# Mutating a minibinder against an MTTase N-terminal domain

The target is the MTTase N-terminal domain of a probable threonylcarbamoyladenosine tRNA methylthiotransferase from Methanocaldococcus jannaschii.

Target sequence: MRVYVEGYGCVLNTADTEIIKNSLKKHGFEVVNNLEEADIAIINTCVVRLETENRMIYRINELKNLGKEVVVAGCLPKALKNKVKGFLHIYPREAHKAGEILKNYVE

Starting binder, 76 residues: SREEEKAYIVNVAIEAARASLKRRGMEMEEEYFNLLYEFFKRRPELAVRHIMEESEEVGDEEMLEEFRAMYRKLFQ

The site on the target combines a helical stretch, including Val11, Leu12, Ala15, Asp16, Glu18 and Ile19, with a patch around Pro92, Arg93 and His96. The binder meets it with three helices and a loop. Every structure and binding outcome here is computed, not measured. Each mutant is built on, and compared with, the best design so far, called the incumbent.

## A7E + M28A + L35E

This mutant and the incumbent are predicted to bind about equally. Binder Ala28 keeps target Arg93 but loses Pro92, while Glu7, like the alanine before it, makes no steady contact. Binder Glu35 keeps target Ile19 and trades His96 for a salt bridge to Lys26.

Elsewhere, binder Glu29 gains polar bonds to target His96 and Lys97, while binder Leu21 and Phe40 lose their packing. Gains and losses may cancel, and the starting design stays.

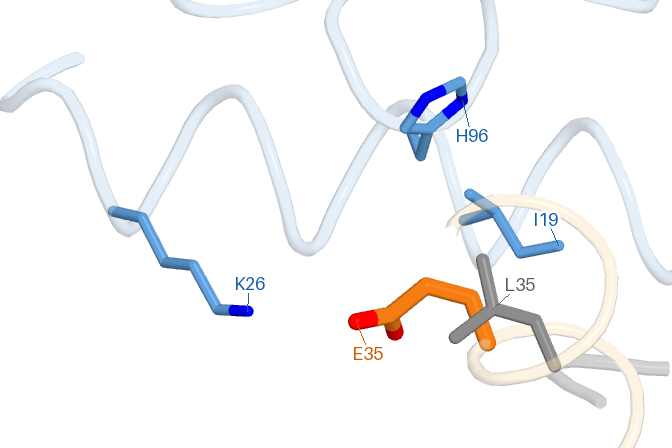
L35E beside target Ile19, Lys26 and His96, with the old side chain gray, the new one orange and target residues blue. These views use one predicted model apiece and draw its polar contacts as dashes; a bond that most other predictions lack is treated as absent in the text.

## L21Q + L46V

Incorporating these mutations is predicted to reduce affinity sharply, leaving no reliable pose. In the incumbent, helix 1 Leu21 rests against target Leu12, and helix 3 Leu46 grazes target Val11. A polar amide and a shorter side chain plausibly suit these greasy partners poorly.

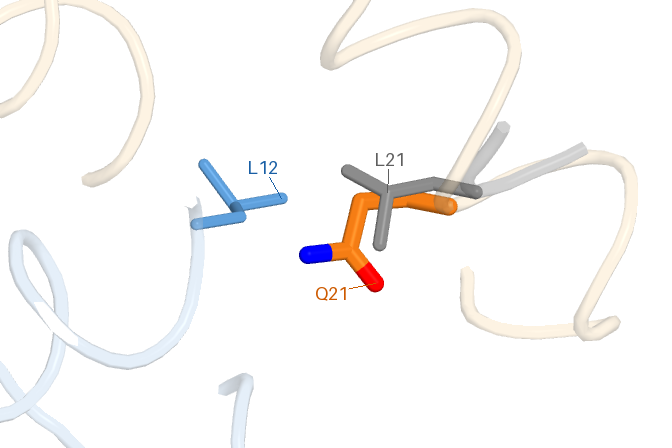
L21Q beside target Leu12.

## M28P + Y32G + F39R

One would expect this mutant to bind far more weakly than the incumbent, and it cannot be placed with confidence. Glycine removes the binder's Tyr32 hydrogen bond to target Asp16, arginine replaces the ring lying on target Ala15 and Glu18, and proline constrains the loop facing target Pro92. Any of these could be responsible.

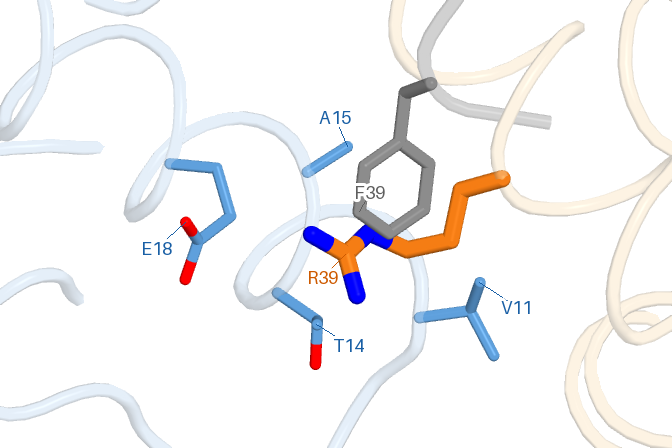
F39R with target Val11, Thr14, Ala15 and Glu18.

## M28T + L36N + E53D

In this mutant, the modelled association is much weaker than in the incumbent, with no dependable pose. Asn36 puts a polar group where the binder's leucine covers target Leu12. Binder Thr28 and Asp53 shorten side chains that reach target Pro92 and the Val11 backbone, respectively, so lost reach may contribute.

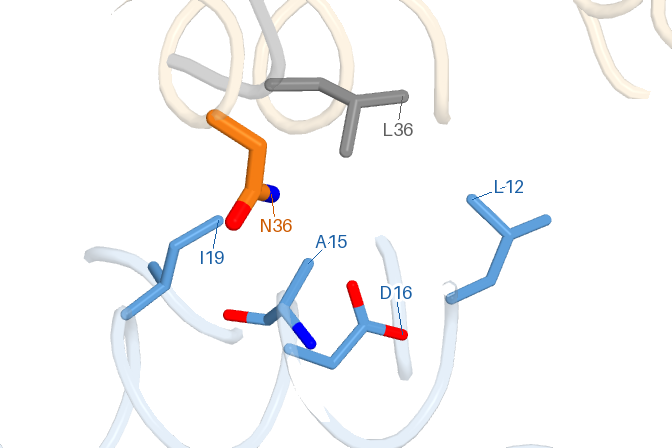
L36N, laid onto the incumbent's pose, with target Leu12, Ala15, Asp16 and Ile19.

## E31N + F39K + H50M

Predicted binding drops steeply with these mutations, and the pose becomes uncertain. The binder loses the rings of Phe39, over target Ala15 and Glu18, and His50, over target Val11 and Leu12. Flexible chains may cover these surfaces less well. Binder Glu31 only brushes target His96 beforehand.

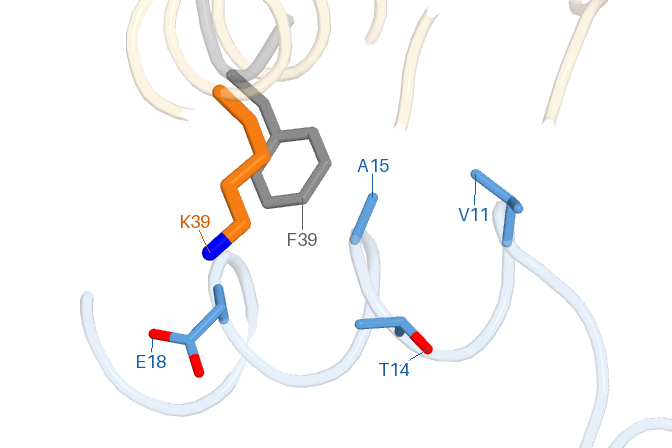
F39K with target Val11, Thr14, Ala15 and Glu18.

## L35W + F39V + L46Y

Against the incumbent, this mutant is predicted to bind far more weakly, without a settled pose. Binder Val39 remains hydrophobic but is much smaller than phenylalanine, suggesting that greasiness alone is insufficient there. Added bulk from Trp35 near target Ile19, or Tyr46 near target Val11, could also interfere.

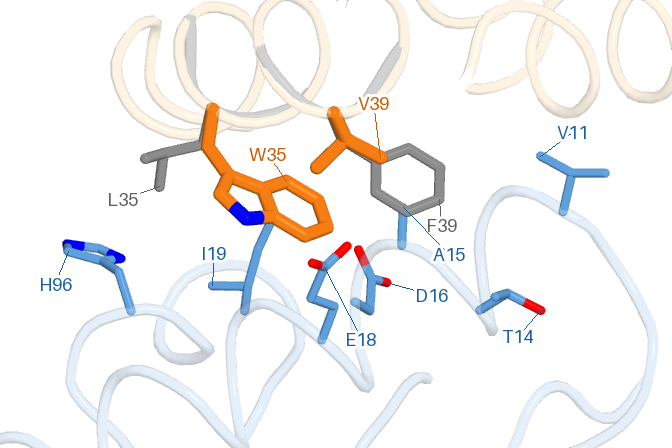
L35W + F39V, laid onto the incumbent's pose, around target Ala15, Glu18, Ile19 and His96.

## R42E + E53K

Incorporating this pair is expected to reduce affinity. In helix 3, binder Glu53 packs against target Cys10 and Val11 and hydrogen-bonds to the Val11 backbone, whereas Lys53 holds no steady contact. Binder Phe39 gains target Thr14. The lost hydrogen bond may matter, although the charge reversal at binder position 42, which has no steady target contact, could act indirectly.

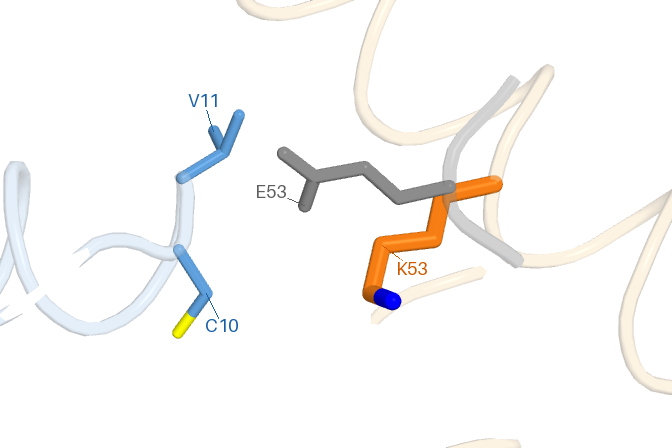
E53K beside target Cys10 and Val11.

## E31K + R42V + E53Q

One would expect much weaker binding than the incumbent's, and no trustworthy pose emerges. Binder Gln53 keeps glutamate's length but removes its charge beside the target's Val11 backbone. Binder Lys31 reverses a charge near target His96, and Val42 is a poor helix former. The incumbent's contacts do not single out a cause.

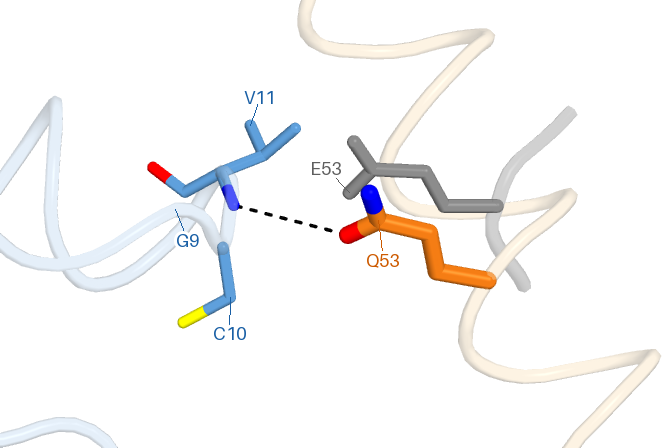
E53Q with target Gly9, Cys10 and Val11.

## R24G + E31D + F39D

The computed association is far weaker in this mutant, whose placement is unreliable. Binder Asp39 replaces an aromatic surface with a negative charge near target Glu18, a likely mismatch. Binder Arg24 and Glu31 touch the target only lightly, though glycine could also loosen the end of helix 1.

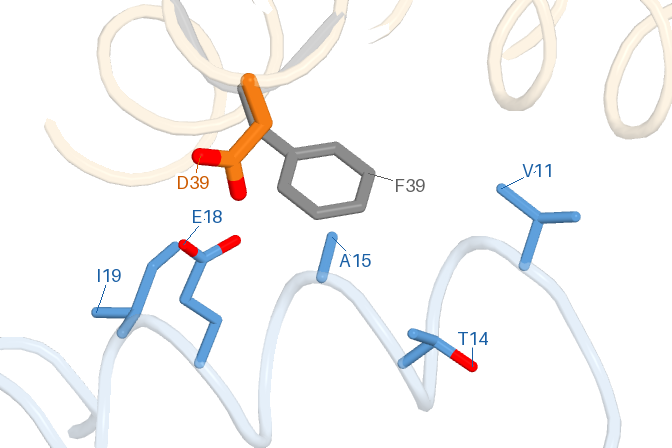
F39D, laid onto the incumbent's pose, near target Thr14, Ala15 and Glu18.

## M28L + Y32N + E53W

Predicted binding falls sharply here, with no credible pose. Binder Asn32 is probably too short to reproduce tyrosine's contact with target Asp16. Binder Trp53 cannot accept a backbone hydrogen bond as glutamate does, and Leu28 brings a branched shape to the loop facing target Pro92 and Arg93.

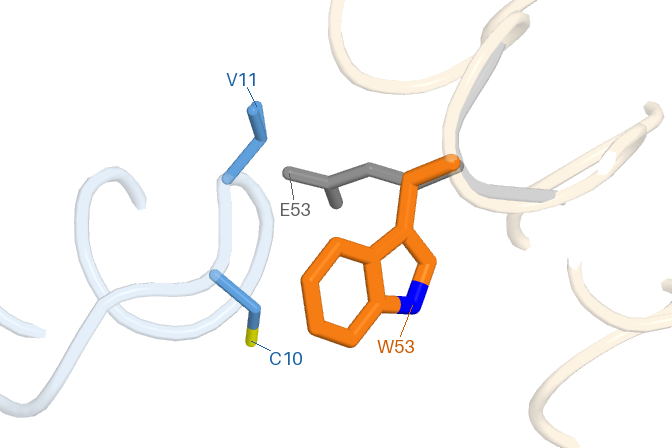
E53W, laid onto the incumbent's pose, beside target Cys10 and Val11.

## R24S + E31D + L35W

Compared with the incumbent, this mutant is predicted to bind more weakly. Binder Trp35 retains target Ile19 but loses His96, and binder Asp31 also withdraws from that histidine. At binder position 24, a glancing contact shifts from target Cys46 to Val47. The larger ring brings no new partner, and thinner coverage of His96 may contribute.

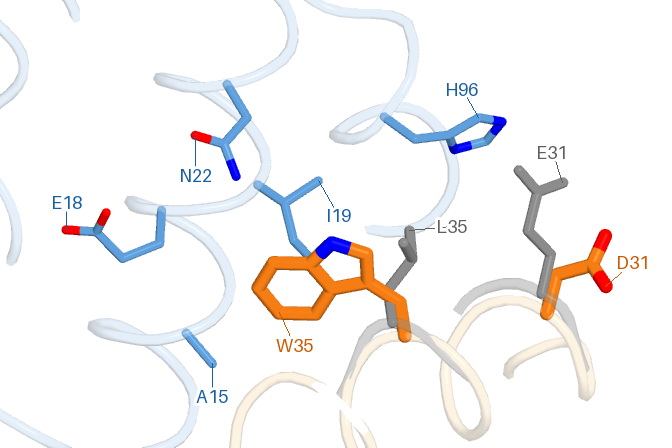
L35W + E31D around target Ile19, Asn22 and His96.

## M26L + L35I + L36N

Incorporating these mutations is predicted to cut affinity heavily and leaves the pose unresolved. Two are conservative: binder Leu26 replaces the methionine against target Cys75 and Pro92, and Ile35 replaces the leucine against target Ile19. Binder Asn36 again offers an amide to target Leu12, making it the likeliest suspect, though it is never tested alone.

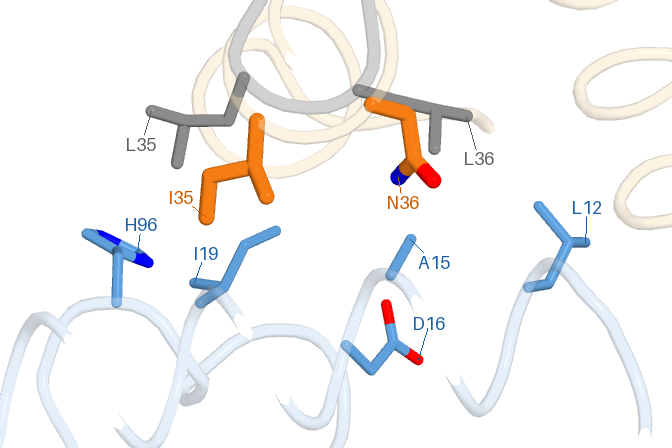
L35I + L36N, laid onto the incumbent's pose, near target Leu12, Ile19 and His96.

## L21Y + R49K

One would expect this mutant to bind more tightly than the incumbent. Binder Tyr21 keeps leucine's contact with target Leu12, while Lys49, like arginine, only skims target Val11. Binder Phe39 gains target Thr14 and binder Leu46 settles against Val11, although binder Ala17 loses Leu12.

The broader ring may seat the binder better, but the two mutations are not separated. Both carry forward into the new incumbent.

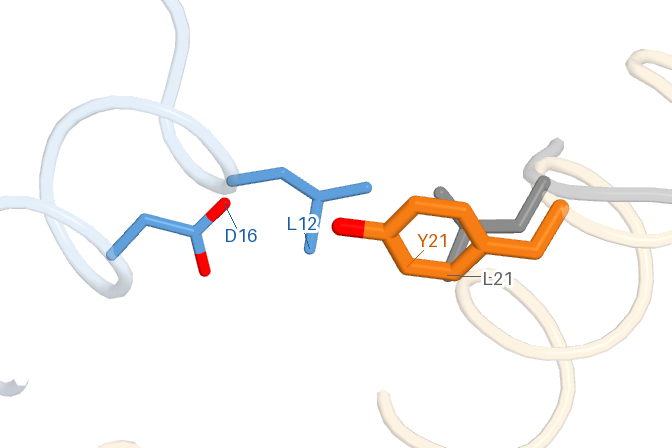
L21Y with target Leu12 and Asp16.

## E27S + Y32N + E53M

In this mutant, the predicted association is far weaker, and no convincing pose remains. Asn32 replaces a binder tyrosine that now packs against target Ile19 as well as Asp16. Binder Met53 gives up the carboxylate bonded to the target's Val11 backbone. Ser27 alters only a faint contact with target Arg93, so the other two look more consequential.

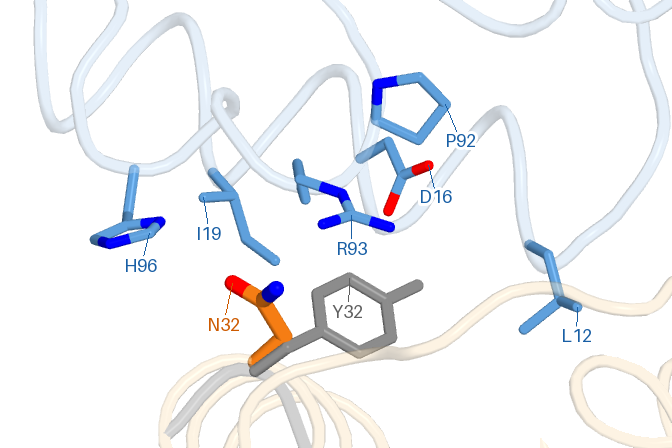
Y32N, laid onto the incumbent's pose, among target Asp16, Ile19, Pro92 and His96.

## E27M + E31D + Y32Q

Modelled binding drops greatly with this combination. Binder Gln32 hydrogen-bonds to the backbone of target Pro92, abandoning tyrosine's contacts with Asp16 and Ile19. Binder Asp31 retains target His96, and Met27 makes no steady contact. Binder Met28 and Phe39 also lose target Pro92 and Thr14, respectively. The new hydrogen bond apparently cannot replace the ring's fit.

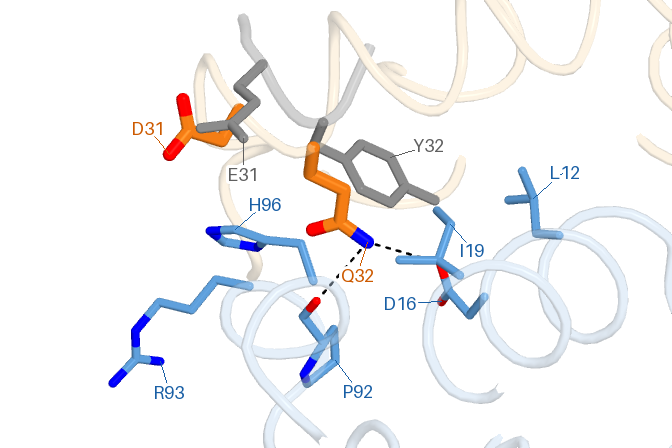
Y32Q + E31D near target Asp16, Ile19, Pro92 and His96.

## Y32R + L46Y

Set against the incumbent, this mutant is predicted to bind much more weakly. Binder Arg32 forms a salt bridge with target Asp16 and touches Pro92, but loses the packing against Asp16 and Ile19. Binder Tyr46 keeps target Val11, while Phe39 loses target Thr14. Charge pairing seems a poor substitute for aromatic packing, although Tyr46 may share the cost.

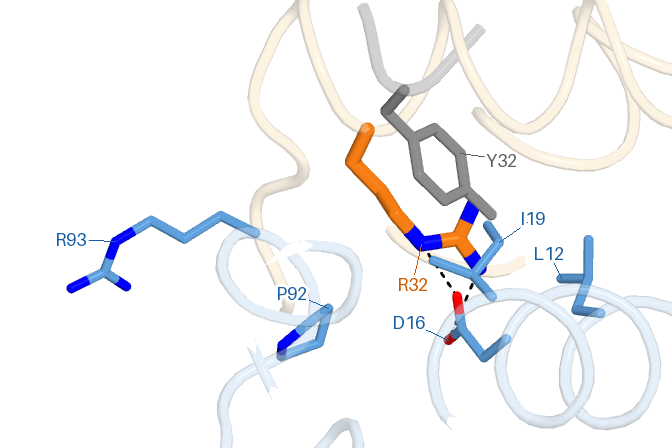
Y32R among target Leu12, Asp16, Ile19, Pro92 and Arg93.

## S20M + M28Q

Incorporating this pair is expected to lower affinity. Binder Met20 packs against target Leu12, which serine only grazes, while binder Gln28 keeps target Arg93 but loses Pro92. A polar amide may suit the proline ring poorly. However, the earlier Ala28 mutant loses the same contact with no net penalty, so that loss is not a complete explanation.

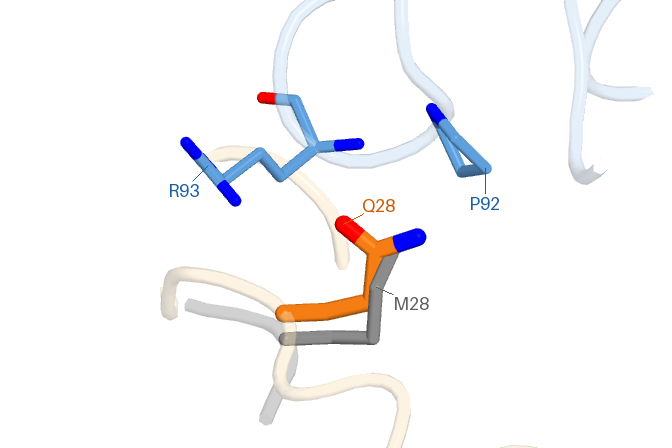
M28Q beside target Pro92 and Arg93.

## L35E + R42K + H50F

One would expect this mutant to hold the target more tightly than the incumbent. Binder Phe50 covers target Val11 and Leu12 as histidine does, but with a wholly nonpolar ring, a plausible source of the gain. Binder Glu35 keeps target Ile19 and loses His96, this time without a Lys26 salt bridge. Lys42 makes no steady contact. All three mutations carry forward, their individual effects unresolved.

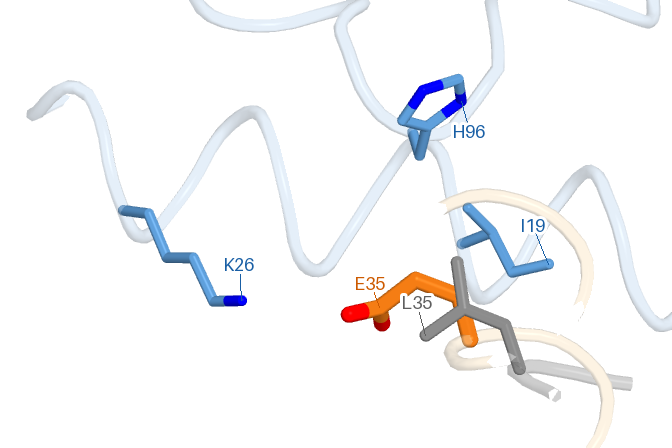
L35E with target Ile19, Lys26 and His96.

## E53K + V58T + E66K

The computed association is stronger in this mutant than in the incumbent. Binder Lys53 gives up glutamate's packing against target Val11, and positions 58 and 66 have no steady target contact before or after. The contacts do not explain the gain.

Unlike in the earlier E53K mutant, the glutamate being replaced has already lost its backbone hydrogen bond, which may make it cheaper to remove. The accompanying mutations differ too. All three are kept.

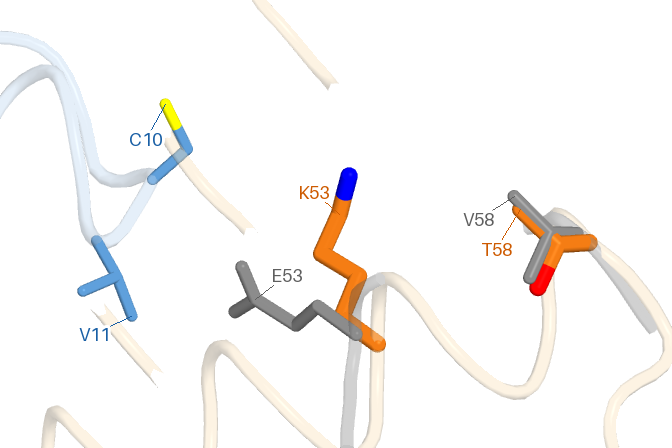
E53K + V58T, with target Cys10 and Val11.

## The best design

The best design carries L21Y + L35E + R42K + R49K + H50F + E53K + V58T + E66K. It is predicted to bind far more tightly than the starting binder, with a confidently modelled interface.

Final sequence: SREEEKAYIVNVAIEAARASYKRRGMEMEEEYFNELYEFFKKRPELAVKFIMKESEETGDEEMLEKFRAMYRKLFQ

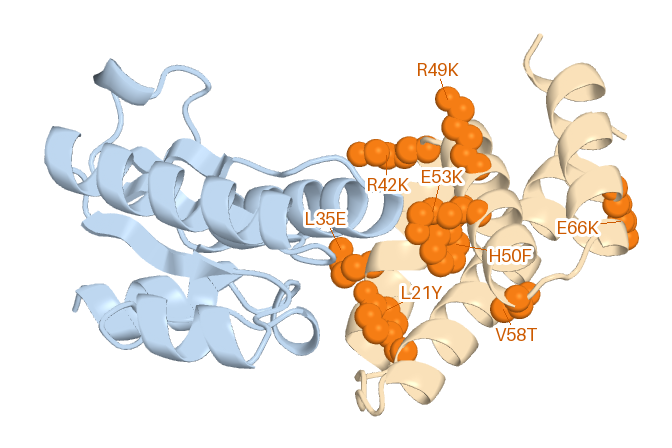
The final complex, with the target pale blue, the binder pale orange and side chains that differ from the start as orange spheres.

## What this target wants

The predictions favor broad hydrophobic coverage of target Val11 and Leu12. Binder Phe40, Leu46 and Phe50 cover the valine, while Tyr21, Leu36 and Phe50 cover the leucine. Two further binder rings appear central: Tyr32 packs against target Asp16, Ala95 and His96 while hydrogen-bonding to Asp16, and Phe39 lies across target Thr14, Ala15 and Glu18.

At the other patch, the favored binder keeps Met26 and Met28 against target Pro92, Glu31 against His96, and Glu29 bonded to His96 and Lys97. Binder position 35 accepts leucine or glutamate against target Ile19, and the preference at position 53 appears to depend on context.

The predictions argue against replacing the binder's rings at 32 and 39 with small, polar or charged side chains, even ones that offer a salt bridge, and against polar amides at 21 or 36. Because every mutant combines several mutations, these preferences are inferences from patterns across the designs.